Engineer: The target is UDP:flavonoid glycosyltransferase YjiC, YdhE family, from Streptosporangiaceae, and the binder is a 66-residue minibinder.
Target sequence: MRVLVSTYGSRGDVEPLVGLAVRLRELGAEVRVCAPPDEDFAQRLAGVGVPLVPVGQSARALTTTAPPPSSADLPRRAAELIASQFDAVTAAAEGCDALVATGMMPAAAGARSVAEKLGIRSVSVTFQQLTLPSPHHPPLAYPGRPFPPEVTDNRVLWDLDAQSINALFGAALNTNRASIGLPAAGPTWP
Starting binder: MDVIDMIYEALELQFNYVKVDDESIKEHVEDAKEYLKKFGLPDPDIRVYKIKDSDDGNKHVWVYEN

This is the structural model for those sequences.
Amino acid sequence: MRVLVSTYGSRGDVEPLVGLAVRLRELGAEVRVCAPPDEDFAQRLAGVGVPLVPVGQSARALTTTAPPPSSADLPRRAAELIASQFDAVTAAAEGCDALVATGMMPAAAGARSVAEKLGIRSVSVTFQQLTLPSPHHPPLAYPGRPFPPEVTDNRVLWDLDAQSINALFGAALNTNRASIGLPAAGPTWP
Amino acid sequence: MDVIDMIYEALELQFNYVKVDDESIKEHVEDAKEYLKKFGLPDPDIRVYKIKDSDDGNKHVWVYEN
């Protein structure tokens, strides 16, 4: 059996997947990992016999060079990541029986879209309970999209977060979905 | 073995699956299920794992099939 594990993010997103890949191989699976092209990630995965398929920019480069992205920069960066996700994940998922989707919301949404196109089963994995909508905690606001200060109801804030996700990432996601023959998707979640 | 069963087995080996009986976790799982139903996932089986040897005992892994 063949499994693709797909992520994009920091060391905290990638490191748990190295261990997961080892466990899958111990059970007899062939495993590939989509992740940022950082050399230490590639070396860790190679050390356990797992190919890294590079996606997007180096995670280290993103954390050391950027001022916080503006509202205009965030859609552009997400569009680049989403396009690279569709390309790399489609190629890497060829012949796979299942896909594990993790990482930042644009990357996870892209990986799930590829699984949908290929007709393979997929499993979502998130390492933080605070990324799922809840009436008990607010979302974090995206750069350049502050919440109205008078709004304190968490359900309303999560509806506004879904609108922000769609405004920032929806066009790029749907453009890439159309490029592989999928219908447009609604709002996505992390 | 089904490939999805293999993924869940690997997750249990890697993250030391712990049956979570904390009421706040159970409540958050139910909220997440209601949300996922709205997006066309009508009966998600959400599983929660703890990260072994975490300094923060609240670090969890949330898993569901799409």
């Amino acid at each position: 059996m063949r499994v693709l594990v797909s992520t994009y993010g920091s060391r905290g997103d990638v490191e748990p997947l190295v261990g997961l890949a080892v466990r899958l191989r111990e059970l007899g699976a062939e495993v590939r990992v989509c992740a940022p092209p950082d050399e230490d990630f590639a070396q860790r995965l190679a050390g356990v016999g797992v190919p890294l398929v590079p996606v997007g920019q180096s995670a280290r480069a993103l954390t050391t060079t950027a001022p916080p992205p503006s509202s205009a920069d965030l859609p552009r960066r997400a569009a680049e990541l989403i396009a690279s996700q569709f390309d790399a994940v489609t190629a890497a998922a060829e012949g796979c029986d299942a896909l594990v989707a993790t990482g930042m919301m644009p990357a996870a949404a892209g990986a799930r879209s590829v699984a949908e196109k290929l007709g393979i089963r997929s499993v979502s994995v998130t390492f933080q309970q605070l990324t799922l909508p809840s009436p008990h905690h607010p979302p974090l606001a995206y750069p350049g999209r502050p919440f109205p200060p008078e709004v304190t109801d968490n359900r309303v804030l999560w509806d506004l977060d879904a609108q922000s996700i769609n405004a920032l990432f929806g066009a790029a996601l749907n453009t890439n979905r159309a490029s592989i023959g999928l219908p447009a998707a609604g709002p996505t979640w992390p | 073995m089904d490939v999805i069963d293999m993924i869940y087995e690997a997750l249990e080996l890697q993250f030391n699956y712990v049956k979570v009986d904390d009421e706040s976790i159970k409540e958050h799982v139910e909220d997440a299920k209601e949300y996922l139903k709205k997006f066309g996932l009508p009966d998600p089986d959400i599983r929660v794992y703890k990260i072994k040897d975490s300094d923060d005992g609240n670090k969890h892994v949330w898993v569901y099939e799409n």
The complexes are modelled, and every verdict on binding comes from a computed score of the interface, not a measurement.

The first candidate is A10V/N66E/H28N. In the starting design, A10 touches the target's R23 and L24, H28 rests on its S134, and N66 contacts R112 and hydrogen-bonds to S122 and S124. Does the set favour or disfavour binding?

Analyst: It is predicted to disfavour binding, by a large margin, so the starting design remains the incumbent. V10 keeps R23 and L24 and adds L20, while N28 sits only loosely near S134. E66 forms a salt bridge with the target's R112 but gives up the hydrogen bonds to S122 and S124. That loss may be part of the cause, though three changes arrive together.

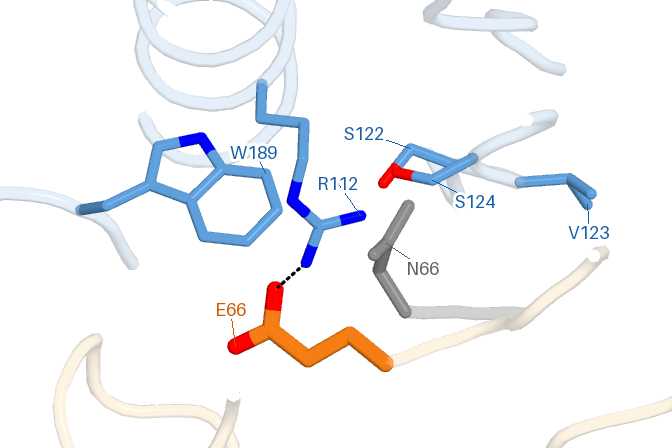
N66E, with the old side chain in gray, the new one in orange and the target's R112, S122, V123, S124 and W189 in blue. In every panel, a dashed line is a polar contact in that particular model; the text counts only contacts that most of the models share.

Engineer: Next is D2E/F15L/V61A on the same incumbent. D2 has a salt bridge with the target's R121, F15 touches P16 and F127, and V61 also touches F127. Does this raise binding?

Analyst: It doesn't; predicted binding is flat, and the incumbent stays. E2 loses the salt bridge and only grazes the target's M1, L15 has no lasting contact, and A61 still meets F127. The contacts alone don't explain why so much can be lost at no predicted cost.

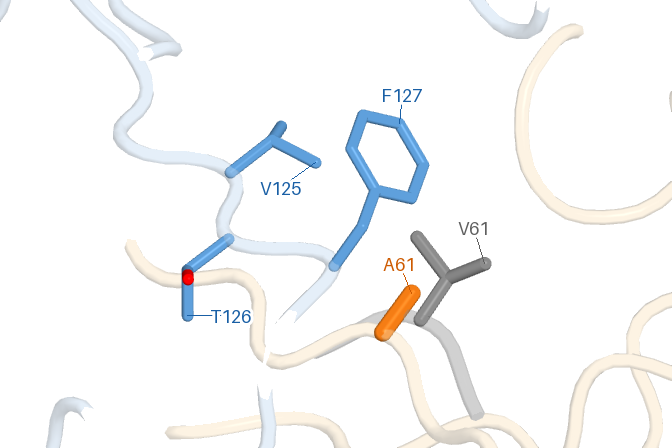
V61A, beside the target's V125, T126 and F127.

Engineer: Now V3I/I7S/W62D. V3 sits against the target's M1, D97 and A98, and I7 against V3, V100 and V123. W62 pairs with T126 through its backbone, while its side chain covers T126, Q129 and L132. Help or hurt?

Analyst: Hurt, and badly, according to the prediction; the incumbent holds. The model can't place any of the three new residues reliably, so there are no new contacts to read. A likely factor is polarity: I7S and W62D put a polar and a charged side chain where greasy ones had been. V3I is a mild swap, but its own effect can't be separated.

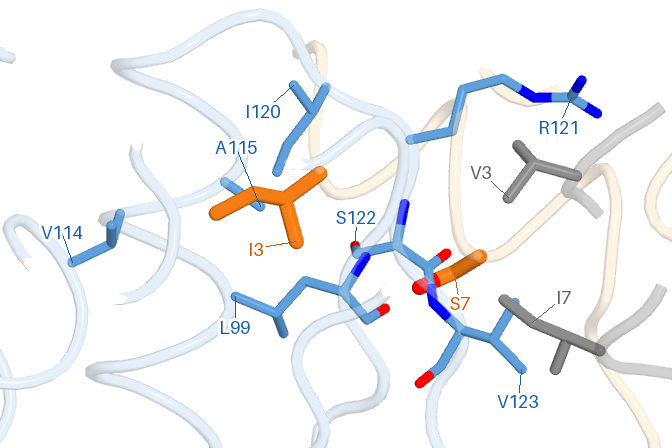
V3I and I7S, with the variant laid onto the earlier design's pose, near the target's L99, V114, A115, I120, R121, S122 and V123.

Engineer: The next candidate is D2Y/Y64I. D2 again starts from its salt bridge with R121. Y64 pairs with the target's S124 through its backbone, and its side chain touches S124 and W189 and hydrogen-bonds to W189. Is binding enhanced?

Analyst: No, it is predicted to be diminished, and the incumbent stays. Y2 merely brushes the target's M1. I64 keeps the backbone hydrogen bond to S124 but loses the side-chain contacts with S124 and W189. Isoleucine has neither an aromatic ring nor a hydroxyl, which probably matters here, though D2Y could contribute.

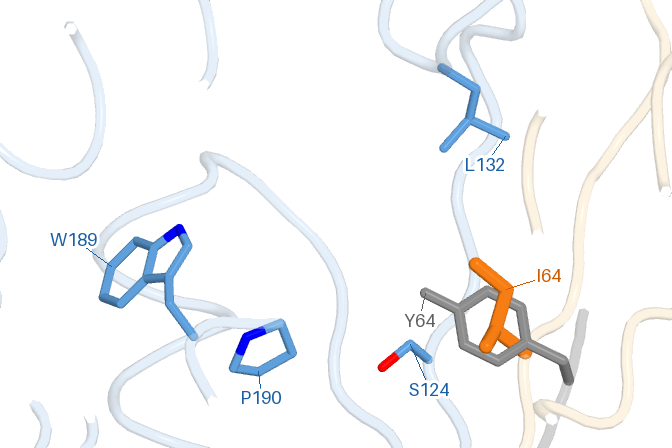
Y64I, beside the target's S124, L132, W189 and P190.

Engineer: What about I7L/Y35F? I7 touches the target's V3, V100 and V123; Y35 touches P133 and W189. Is this a stronger binder?

Analyst: No, it is expected to bind about as well, so the incumbent is unchanged. L7 keeps V100 and picks up L24, while F35 keeps P133 but not W189. Both changes preserve the general character of the side chain, greasy for greasy and aromatic for aromatic, which may be why little shifts.

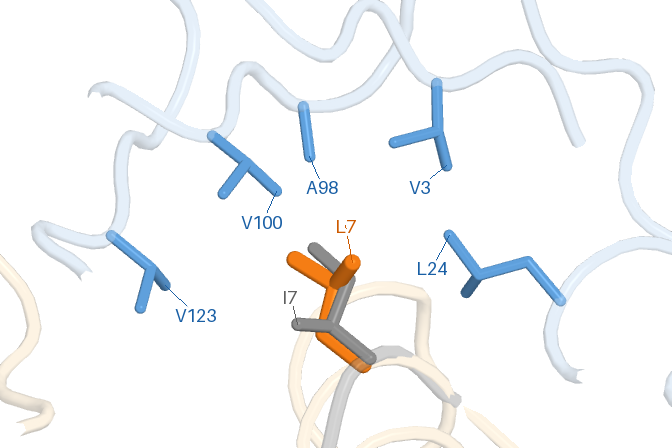
I7L, beside the target's V3, L24, A98, V100 and V123.

Engineer: Y64E/E65D alters two neighbours. Y64 has its S124 and W189 contacts, and E65 a salt bridge with the target's R121. Does the binder become less sticky?

Analyst: Yes, less sticky by the prediction, and the incumbent stays. E64 takes over the salt bridge with R121, while D65 only skims S122. The contacts Y64 had with S124 and W189 disappear, including the backbone pairing. Moving the charge to position 64 seems a poor trade for an aromatic side chain.

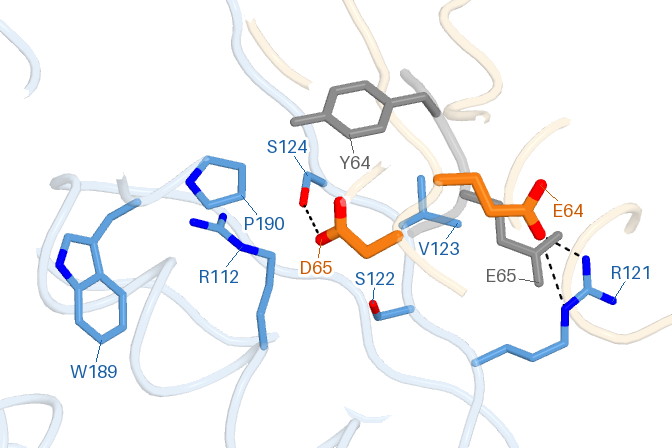
Y64E and E65D, beside the target's R112, R121, S122, V123, S124, W189 and P190.

Engineer: Now E9K/H28K. E9 lies against the target's L27, and H28 against S134. Does this favour or disfavour binding?

Analyst: It is predicted to favour binding, clearly, and becomes the new incumbent. K9 still lies against L27, and K28 hovers near Q129. Nearby, the binder's D31 now hydrogen-bonds to the target's S134. That may help, but the contacts don't show which lysine matters, or whether both do.

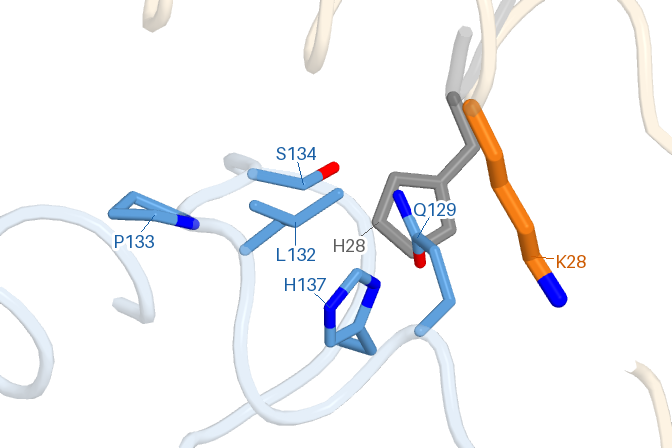
H28K, beside the target's Q129, L132, P133, S134 and H137.

Engineer: On the new incumbent, the candidate is L11E/Q14R/E27L. L11 touches the target's L20, Q14 touches G19 and hydrogen-bonds to R23, and E27 touches H136. Does it raise binding?

Analyst: It doesn't; it lowers predicted binding sharply, and the incumbent stays. E11 still reaches L20, but R14 and L27 have no stable contact with the target. One plausible reason is charge: R14 brings a positive side chain to where Q14 had bonded with the target's equally positive R23.

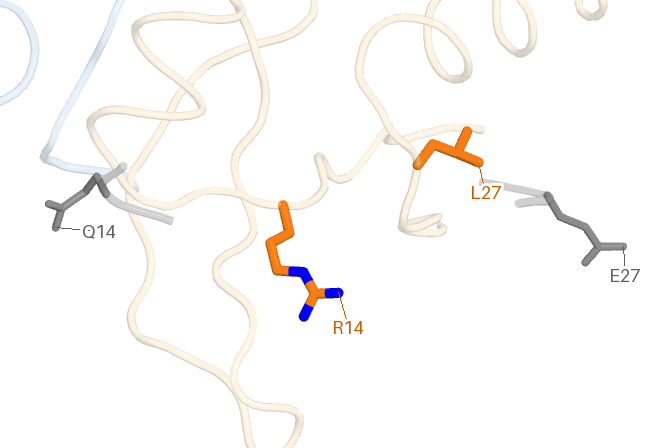
Q14R and E27L, with the old binder laid onto the new pose and no target residue close enough to be drawn.

Engineer: Next, L13D/W62Q/Y64S. L13 lies against the target's R23 and L27. W62 and Y64 pair through their backbones with T126 and S124, and their side chains touch the same two residues. Help or hurt?

Analyst: Hurt, with a large predicted loss; the incumbent holds. D13 gains a salt bridge with R23 but loses L27. Q62 keeps its backbone pairing, hydrogen-bonds to T131 and touches L132, while S64 keeps only the backbone link. The new polar contacts apparently don't repay the greasy and aromatic surface given up.

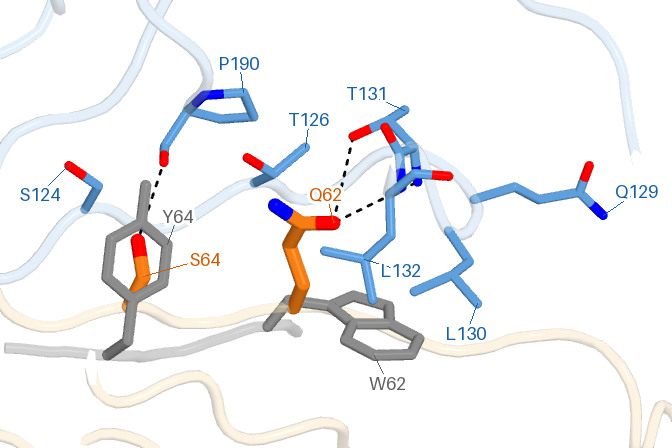
W62Q and Y64S, beside the target's S124, T126, Q129, L130, T131, L132 and P190.

Engineer: Then K9P/A10H/L13F, all in the first helix. K9 touches the target's L27, A10 touches R23 and L24, and L13 touches R23 and L27. Is binding enhanced?

Analyst: No, it is predicted to be greatly diminished, so the incumbent remains. None of the three new residues keeps a stable contact. Proline tends to disrupt a helix, so P9 is a reasonable suspect, but H10 and F13 can't be cleared.

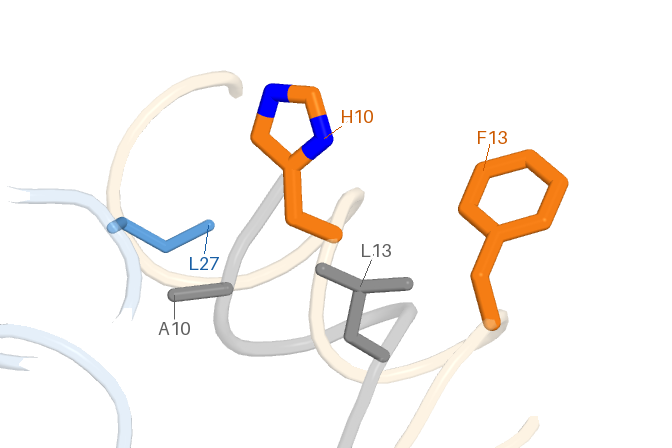
A10H and L13F, with the old binder laid onto the new pose, near the target's L27.

Engineer: L11F/L36R is next. L11 touches the target's L20, and L36 sits loosely by P190. Is it a stronger binder?

Analyst: No, it is modelled as binding about as well, and the incumbent stays. F11 keeps L20 and adds V125, while R36 is still loose beside P190. Position 11 stays greasy, which fits the flat result.

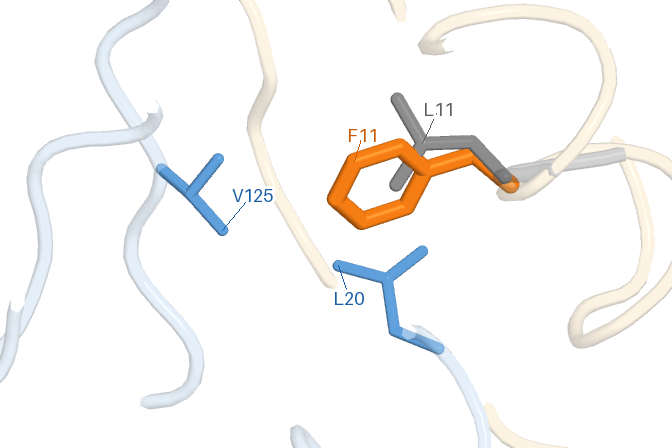
L11F, beside the target's L20 and V125.

Engineer: Now F39N/I51W/H60L. F39 touches the target's T188 and P190, I51 is loosely near F127, and H60 is loosely near T126, F127 and Q128. Does the binder become less sticky?

Analyst: No, it becomes stickier by the prediction, a clear gain, and this is the new incumbent. N39 hydrogen-bonds to T188 and keeps P190. W51 now rests on P16 and F127, while L60 is as loose as H60 was. The larger aromatic surface of W51 may help, as may the N39 hydrogen bond; the changes aren't tested apart.

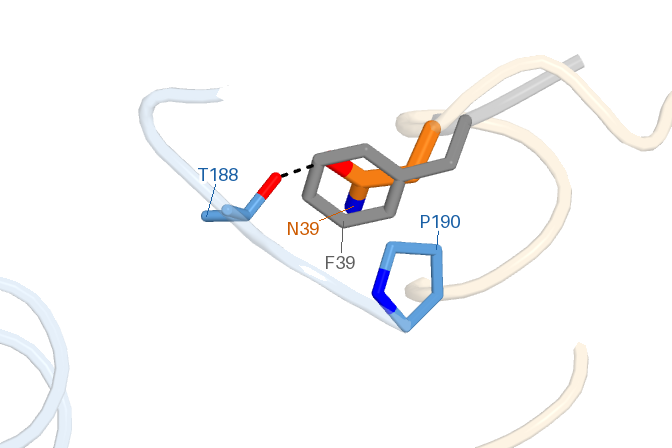
F39N, beside the target's T188 and P190.

Engineer: On that incumbent, K59R/W62F. K59 has no steady target contact; W62 has its backbone pairing and side-chain contact with T126. Does this favour or disfavour binding?

Analyst: It is predicted to disfavour binding, and the incumbent stays. R59 gains a hydrogen bond to the backbone of the target's G12 and touches F127. F62 keeps the backbone pairing but swaps its side-chain contact with T126 for Q129 and L132. The smaller ring may be the weakness, since R59 only adds contacts.

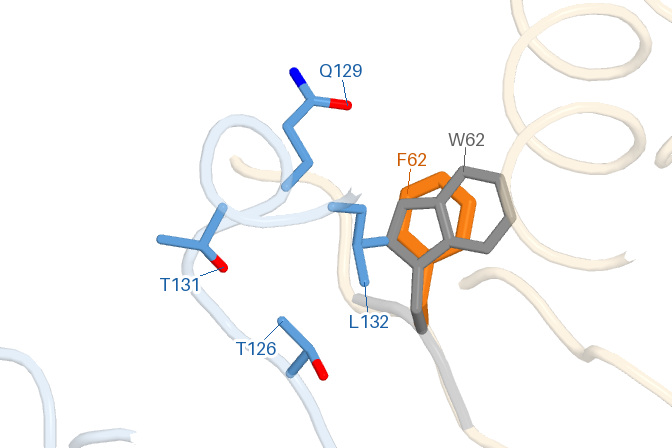
W62F, beside the target's T126, Q129, T131 and L132.

Engineer: The next candidate is Y8F/S54K/V63A. Y8 is loosely near the target's V123, S54 touches nothing, and V63 touches V125. Does it raise binding?

Analyst: It doesn't; predicted binding is flat, and the incumbent stays. F8 makes firmer contact with V123, K54 still touches nothing, and A63 only grazes V123 to V125. A gain at F8 could offset a loss at A63, but that is a guess.

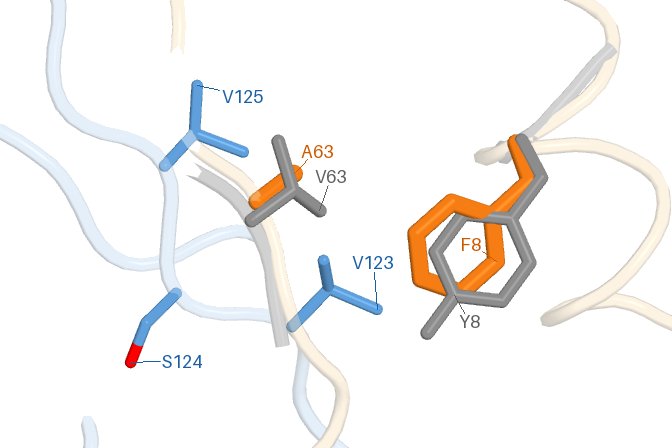
V63A and Y8F, beside the target's V123, S124 and V125.

Engineer: D22A/W62F pairs a residue with no target contact, D22, with W62 and its T126 contacts. Help or hurt?

Analyst: Hurt, by the prediction, and the incumbent holds. A22 also touches nothing. F62 keeps the backbone pairing but again exchanges T126 for L132, so the lost tryptophan surface is the likelier cause.

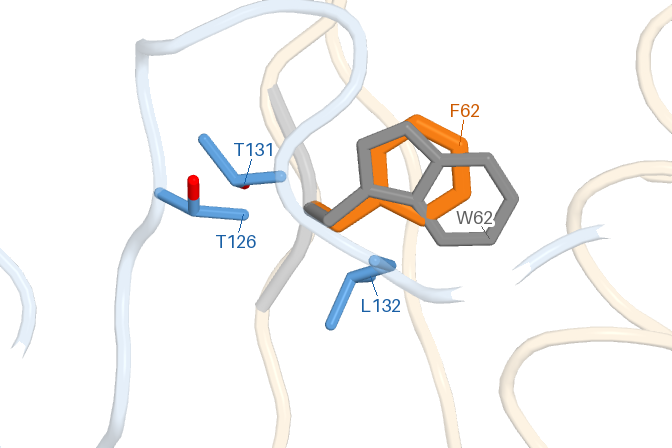
W62F from the D22A/W62F candidate, beside the target's T126, T131 and L132.

Engineer: Now D31Q/Y35F/L36R. D31 hydrogen-bonds to the target's S134 and H136 and touches P135. Y35 touches L132, P133, T188 and P190, and L36 is loosely near P190. Is binding enhanced?

Analyst: No, it is predicted to be diminished, and the incumbent stays. Q31 touches P133, P135 and R155 without D31's hydrogen bonds. F35 keeps P133 and moves to W158, A162 and W189, while R36 hydrogen-bonds to the backbone of P190. Losing D31's charge and hydrogen bonds may be the cost, but N39 also loses its contacts with T188 and P190.

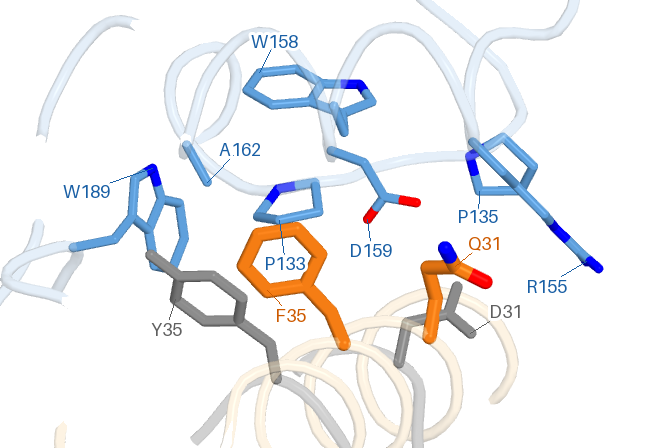
Y35F and D31Q, with the old binder laid onto the new pose, near the target's P133, P135, R155, W158, D159, A162 and W189.

Engineer: And D56G/W62F? D56 has no target contact, and W62 has its usual T126 contacts. Is it a stronger binder?

Analyst: No, it's predicted to be a weaker binder, and the incumbent stays. G56 touches nothing, and F62 once more keeps the backbone pairing while trading T126 for L132. The smaller aromatic side chain again looks like the likelier cause.

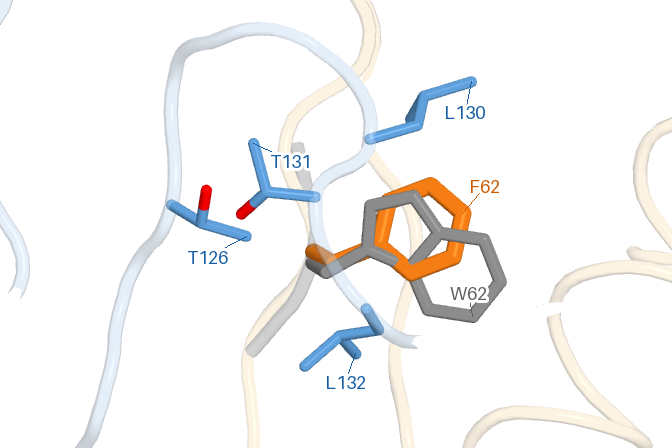
W62F from the D56G/W62F candidate, beside the target's T126, L130, T131 and L132.

Engineer: Which design finishes best?

Analyst: The incumbent carrying E9K/H28K and F39N/I51W/H60L. It is predicted to bind far better than the starting design.
Final binder: MDVIDMIYKALELQFNYVKVDDESIKEKVEDAKEYLKKNGLPDPDIRVYKWKDSDDGNKLVWVYEN

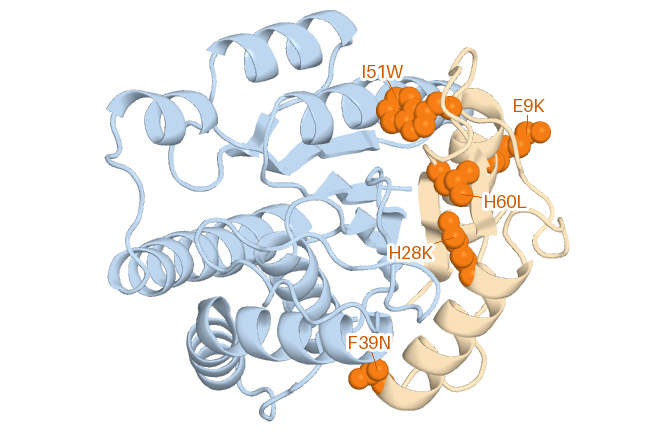
The whole final complex, with the target in pale blue, the binder in pale orange and the side chains that differ from the start as orange spheres.

Engineer: So what does this target want from a binder?

Analyst: The predictions favor tryptophan at 62, against the target's T126. Aspartate, glutamine and phenylalanine all fare worse there, always alongside other changes, though two of phenylalanine's partners touch nothing. Tyrosine at 64, against S124, is also favored: isoleucine, glutamate and serine each appear in weaker candidates.

The first helix seems to want greasy side chains at 7, 11 and 13, facing the target's V100, L20 and L27. Leucine at 7 and phenylalanine at 11 are tolerated, whereas polar or charged replacements at all three positions, and phenylalanine at 13, occur only in much weaker sets. Small A10 and uncharged Q14 are best kept, and proline at 9 avoided.

Around the edge, the evidence favors keeping N66 for its hydrogen bonds to S122 and S124, and D31 for those to S134 and H136. Lysines at 9 and 28, N39 by T188 and W51 over F127 come with the gains, but only as groups, so their separate worth is unknown. A new salt bridge is no safe substitute: those made by E66, E64 and D13 all come in candidates predicted to be weaker.